# A minibinder across the basic face of an ASCH domain

The binder covered a surface of strands and loops on an ASCH domain-containing protein from Hyphomicrobiales, where lysines and arginines surround patches of aromatic and aliphatic side chains. The structures and binding outcomes described here are all computational predictions, and none was measured.

Target sequence: MKSHSFLIFSIKPKWANMIAQGSKTYELRRRPPPQSAIGNVAFVYATAPSSQITCACRVDGILKDNKEELWHQVGDLTGCTKLEYDEYFRDKDVAYAVELKLLYVPIQNLHRQELKQKFGFTIPQSWRWADELKELIG

Starting binder, 63 residues: QYFDEDGYFTEEFLEYLEEEMEEEMRNGRRSRRARRRRARRSRILAALREYLDPENEDYLFAI

Modelled complex:
Amino acid sequence: MKSHSFLIFSIKPKWANMIAQGSKTYELRRRPPPQSAIGNVAFVYATAPSSQITCACRVDGILKDNKEELWHQVGDLTGCTKLEYDEYFRDKDVAYAVELKLLYVPIQNLHRQELKQKFGFTIPQSWRWADELKELIG
Amino acid sequence: QYFDEDGYFTEEFLEYLEEEMEEEMRNGRRSRRARRRRARRSRILAALREYLDPENEDYLFAI
């Protein structure tokens, strides 16, 4: 069976906190998940020093546009400054934004070492499929 | 080993980075020890940057 229902993003604690607080609803990527990820649950792994999964979201959309137009459309919802945005996309003409809707569900907040022990967790380089983590919800 | 065959950080190196930053939090960010560890880590990453595929850096740089 080759279907996927879960994915996970590595996100620095600053922006992961903004997602959990509702002030950031678009996650920026140079290489996003495929369109088939829309509708799936995405966990947010807040990288070190947090080193834990902090929330779960639903992927509601994946936008592709030239980077100036994308900033106009969703820049206020990324949690980043224009300078941070331009730096991240500096050698790119095309940018992607993944729409994340925070889910208000019980989630087991486990630290990296416990995740590794229980599920064989590996730290996502950027994003990856994460069906092994489905038990964290519910 | 820092990189796999596709140019991504290995799991071992990502765990090293995670452990280094967690240790810095536990021991205070402004101590002389913490500054030296941070400088060493920065030198390692700078030495490796020439070999990084920019798209494989999202662990460090995604926003």

The binder's first helix ran past target A48, R112 and I123. Its short third helix sat between target R30 and Q125, and its C-terminus reached target W15 and Y88.

## The first and third helices

The first candidate combined M25L, E55S and L60K, and was disfavored by the calculation. Binder M25 had rested on target P49, E55 had paired with target R31 and K92, and the L60 backbone had hydrogen-bonded to target K12. No reliable pose emerged. Removing an acid and adding a base probably suited this positive surface poorly.

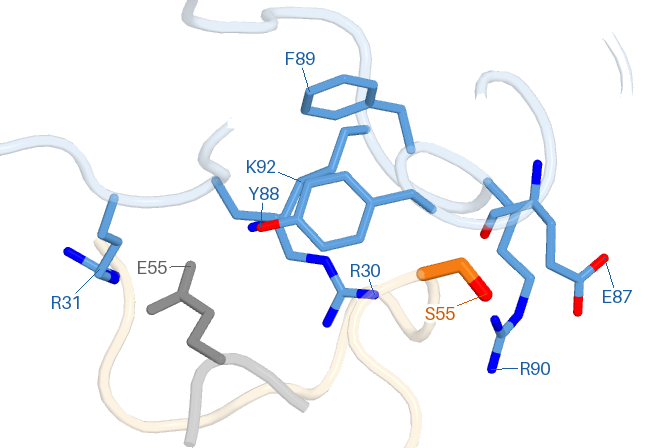
E55S near target R31 and K92, overlaid on the earlier pose, with the old side chain gray, the new one orange and target residues blue. The close-ups each come from a single predicted structure, whose polar contacts are dashed; the text goes by what most predictions agree on, which may be fewer bonds.

E18F also reduced predicted binding. Binder E18 had hydrogen-bonded to target Y45, S51 and the A48 backbone, and formed a salt bridge with R112. A phenyl ring can do none of this, which likely explains why the placement became uncertain.

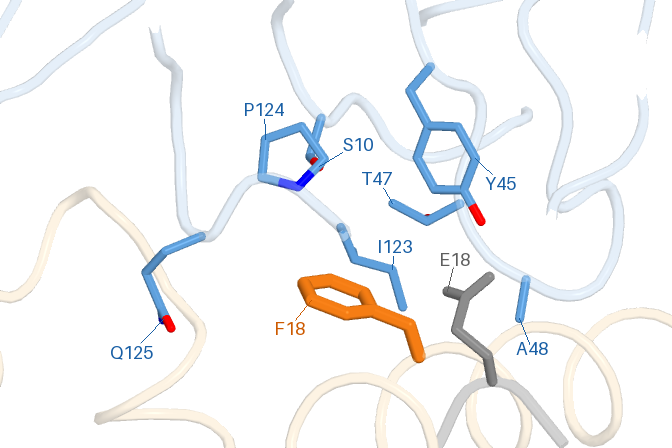
E18F overlaid on the earlier pose, near target Y45, A48 and I123.

Y59R came out behind in the prediction, without a dependable pose. The tyrosine had lain against target T47, I123 and Q125, pairing backbone to backbone with Q125. A flexible, charged arginine is presumably a poor substitute for that flat ring.

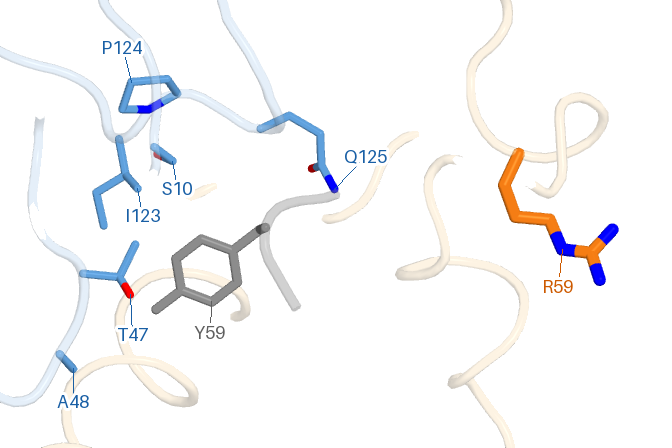
Y59R overlaid on the earlier pose, near target T47, I123 and Q125.

Together, E15G, E18D and P54N reduced predicted binding. Glycine removed the acid that had paired with target K116, aspartate shortened the reach of position 18, and asparagine replaced a proline whose backbone had bonded to target R30. With the pose unresolved, the blame could not be divided.

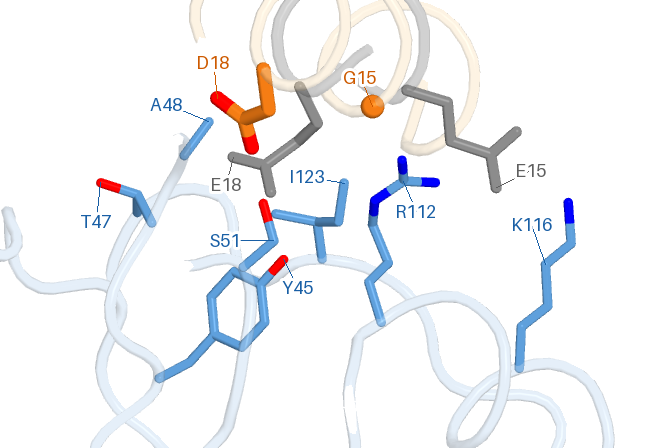
E18D and E15G overlaid on the earlier pose, near target Y45, R112 and K116.

## The C-terminus and the Q125 loop

Y8N, E55D and I63V improved predicted binding, and all were carried forward. Binder N8 still touched target Q125, while D55 kept the salt bridge to target K92 but lost the one to R31. V63 stayed among target W15, L28, C80 and Y88, giving up E84 and adding a backbone hydrogen bond with L28. Binder D58 also gained a salt bridge to target R29. The smaller side chains may have let this end settle better, though no mutation was isolated.

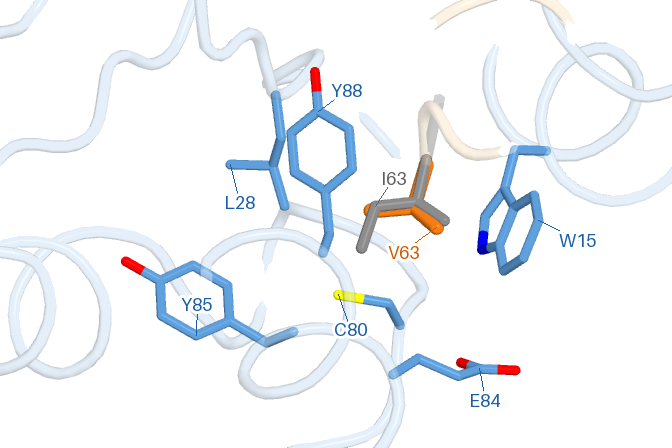
I63V among target W15, L28, C80 and Y88.

E19R with D58N was strongly disfavored by the calculation. Binder E19 had paired with target R112, and D58 had engaged target R29, Y88 and S126. Reversing one charge and erasing the other plausibly cost both salt bridges, and no convincing pose remained.

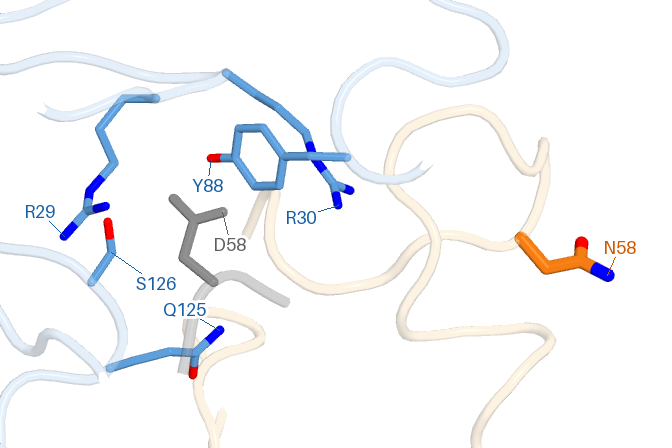
D58N overlaid on the earlier pose, near target R29, Y88 and S126.

The candidate with E11Y, L14T and E15H came out behind in the prediction. The binder adopted a different pose: Y11 still met target T122, but T14 touched T122 instead of I123, and H15 found no stable partner to replace target K116. Losing a hydrophobic contact and a charge pair may have let the helix shift.

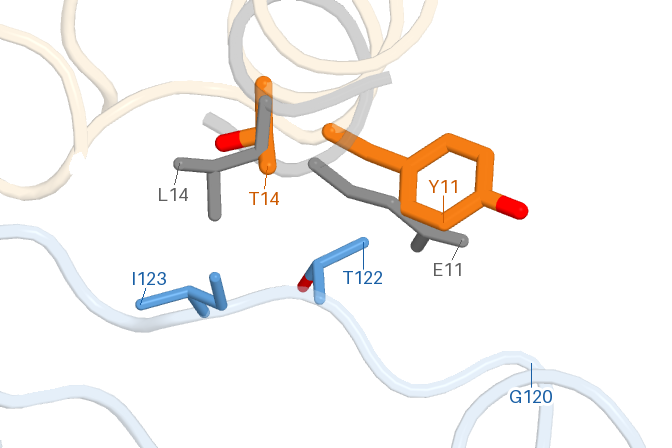
E11Y and L14T near target T122 and I123, with the old binder overlaid on the new pose.

Predicted binding fell sharply with F9D, R49K and Y59F. Binder F9 and Y59 had both leaned on target Q125, while R49 had sat near the like charge of target R90. Trading a ring for an acid was the most drastic change, but the calculation could not place the binder, so the milder mutations were not cleared.

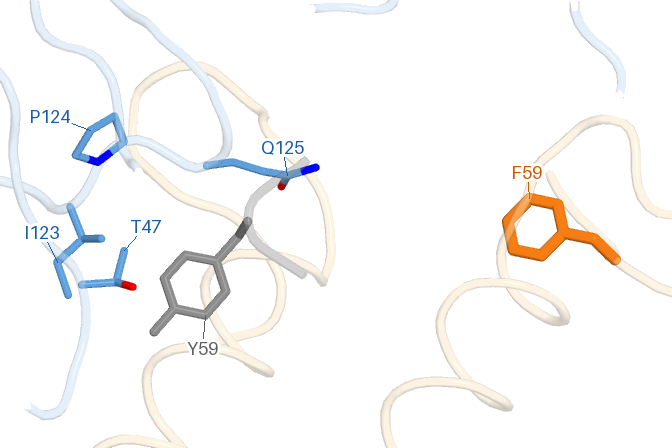
Y59F overlaid on the earlier pose, near target T47, I123 and Q125.

D58F alone greatly reduced predicted binding and left the pose uncertain. The carboxylate had paired with target R29 and hydrogen-bonded to Y88 and S126. This polar site seems to need a compact acid, and phenylalanine offered only nonpolar bulk.

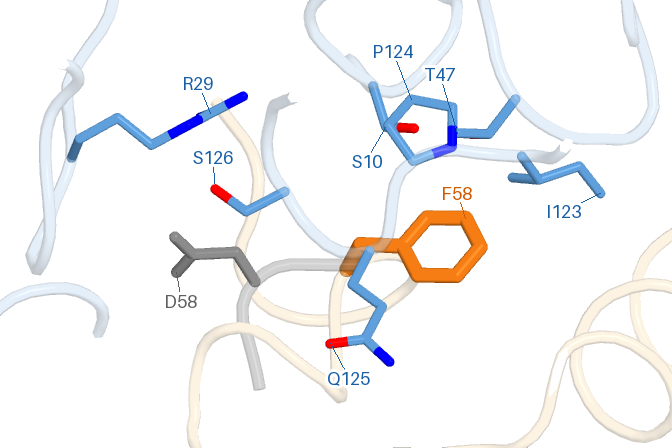
D58F near target R29, Q125 and S126.

A62V came out far behind in the prediction. The alanine had nestled against target Y88, and with valine no trustworthy pose was found. There was probably too little room for a branched side chain.

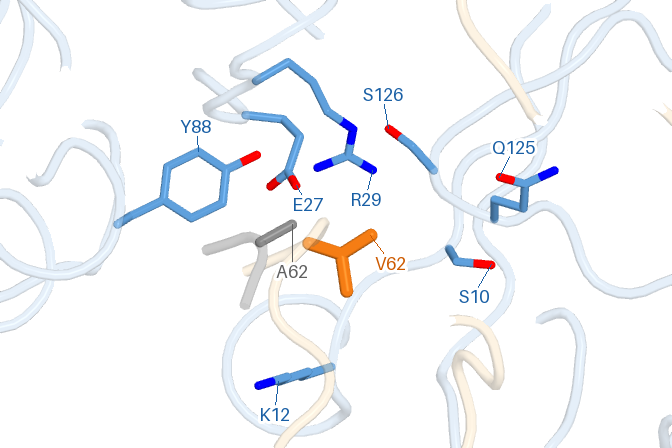
A62V near target K12, E27, R29 and Y88.

## The basic rim and the A48 loop

P54D greatly improved predicted binding and joined the best design so far. Proline had offered only a backbone hydrogen bond to target R30; aspartate lay against R30 and formed salt bridges with it and K92. Binder D55 gave up K92, N8 traded packing for a hydrogen bond to target Q125, and N56 bonded to Q125 without relying on its own backbone. An added acid between basic residues is the likely source of the gain.

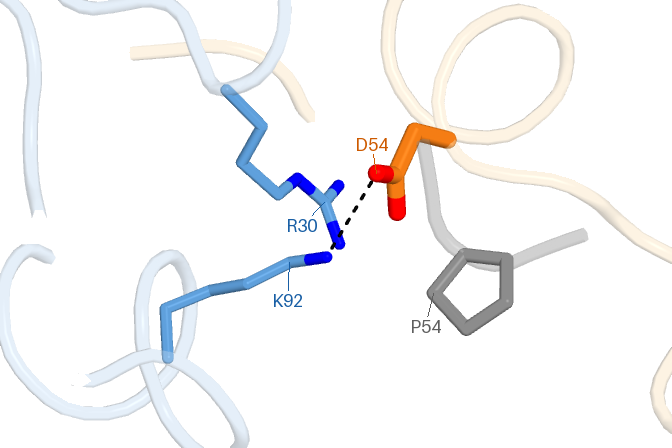
P54D beside target R30 and K92.

M25F, D58I and Y59L together were heavily disfavored by the calculation. Binder F25 still rested on target P49, but I58 held none of the aspartate's contacts with target R29, Y88 and S126. L59 merely grazed the surface and lost the backbone pairing with target Q125. The damage therefore seemed to center on the third helix.

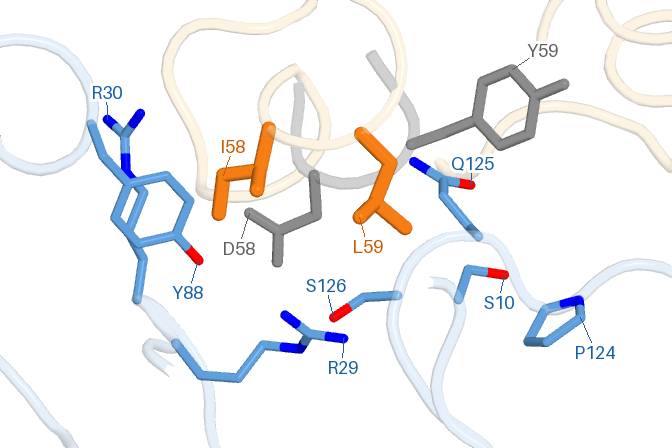
Y59L and D58I near target R29, Y88, Q125 and S126.

L14N with M21E reduced predicted binding by a wide margin. Binder L14 had covered target I123, and M21 had touched target A48. Both hydrophobic side chains became polar, and the binder no longer had a well-defined position.

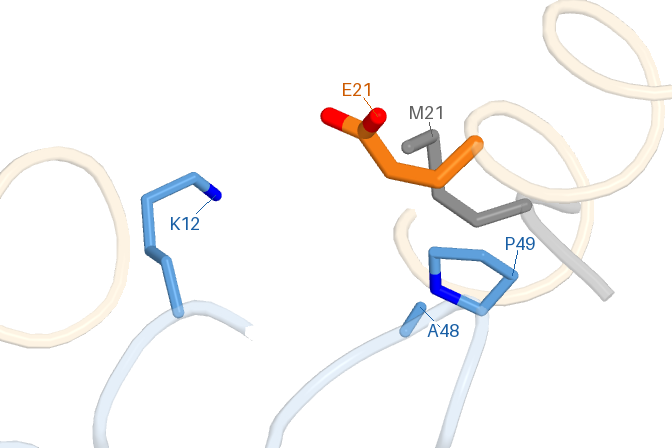
M21E near target K12, A48 and P49.

M21E with E57L came out ahead in the prediction, and both were kept. Binder E21 still lay against target A48, and the Y59 backbone gained a hydrogen bond to target K12. Yet L57 only brushed target R30, where glutamate had paired with R30 and R90, and binder E22 lost touch with target P49. The contacts do not readily explain the gain. Since M21E was accepted here, L14N was the likelier cause of the previous loss.

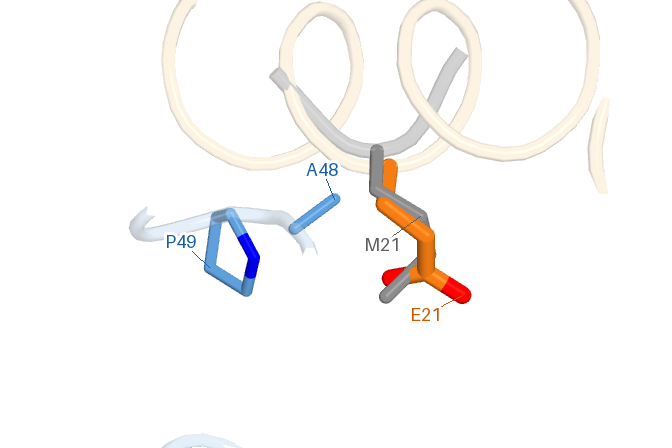
M21E beside target A48 and P49.

## Around target Q125 and Y88

F9M was strongly disfavored by the calculation. Methionine still touched target Q125, but the backbone hydrogen bond was gone. Binder D55 and N56 also lost contacts with Q125, and D54 lost target K92; new contacts from binder L14 and R49 did not compensate. The ring may help hold both parts of the binder in register around Q125.

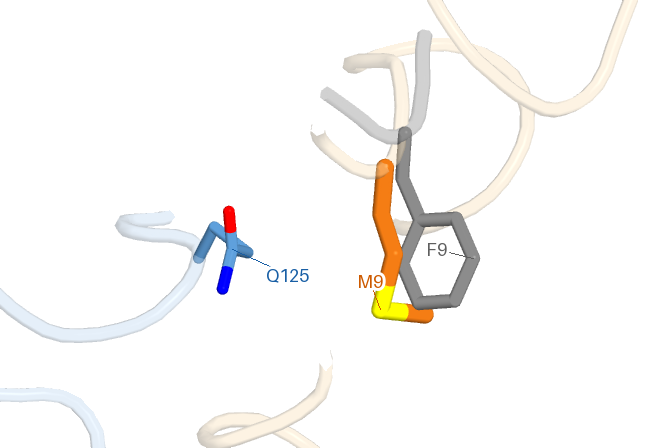
F9M beside target Q125.

A62G left predicted binding essentially unchanged and was not kept. By now the alanine made only glancing contacts, including target K12, W15 and Y88. Glycine retained some of these, and binder D58 settled against Y88. Taken with A62V, this suggested that smallness mattered more than the methyl group.

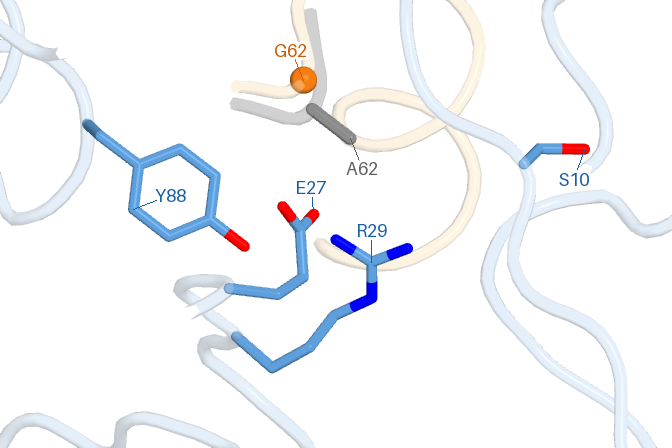
A62G near target E27, R29 and Y88.

D55N, D58E and L60I came out far behind in the prediction, with no credible pose. Asparagine removed the charge that had paired with target R31. Glutamate lengthened the acid fitted among target R29, R30, Y88 and S126, and isoleucine added branching beside the backbone bond to target K12. Any could have contributed, but keeping a negative charge at 58 did not rescue the combination.

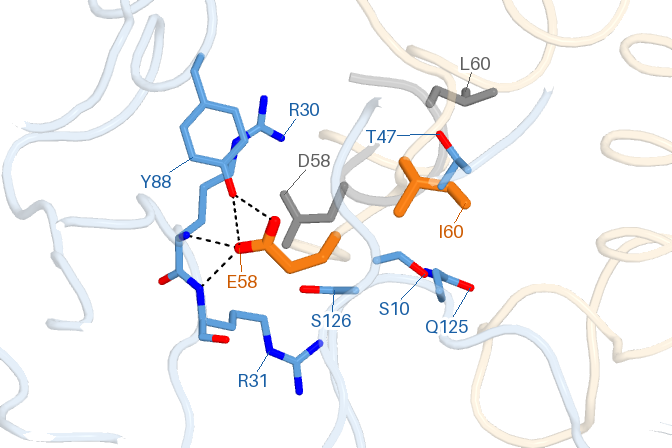
D58E and L60I near target R30, Y88 and S126.

N56A reduced predicted binding. The asparagine had hydrogen-bonded to target Q125, which alanine only skimmed, and binder D55 lost its packing against target R31. The amide probably helped seat the third helix.

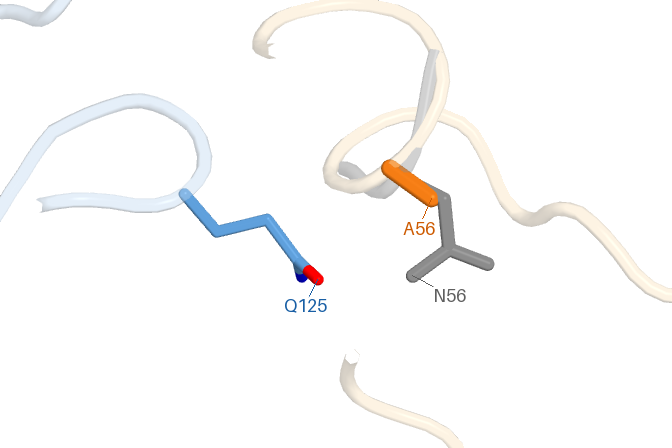
N56A beside target Q125.

## The whole interface

The best design overall carried Y8N, M21E, P54D, E55D, E57L and I63V. Its predicted binding was greatly improved over the start, and its interface was modelled with confidence.

Final binder: QYFDEDGNFTEEFLEYLEEEEEEEMRNGRRSRRARRRRARRSRILAALREYLDDDNLDYLFAV

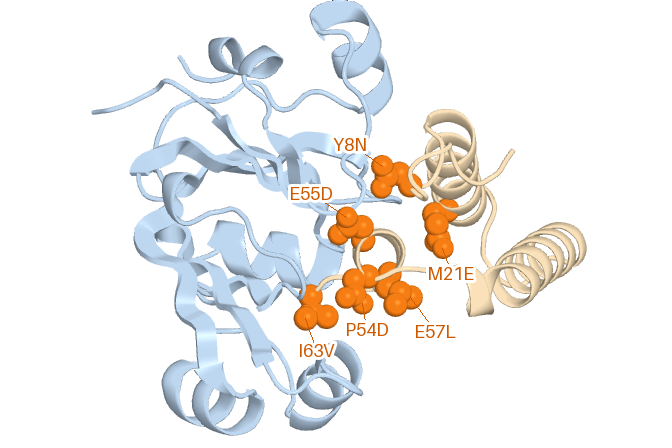
The final complex, with the target pale blue, the binder pale orange and side chains that differ from the start as orange spheres.

The predictions favor acids that meet this target's basic residues at the right distance: binder E18 in the polar site formed by target Y45, S51 and R112, D54 beside target R30 and K92, and D58 among target R29, R30, Y88 and S126. Binder E15, E19, E22 and D55 add salt bridges, though none was tested alone. Not every charge pair appears essential, since E57 was given up in a favored candidate.

Around target I123 and Q125, the calculation favors aromatic rings at binder positions 9 and 59, a hydrogen-bonding amide at 56, and probably a hydrophobic side chain at 14. At the C-terminus it accepts alanine or glycine at 62, and valine suits position 63 against target W15, L28, C80 and Y88. The changes to avoid, by these predictions, are replacing the acids at 18 or 58, removing the rings that flank target Q125, and crowding position 62.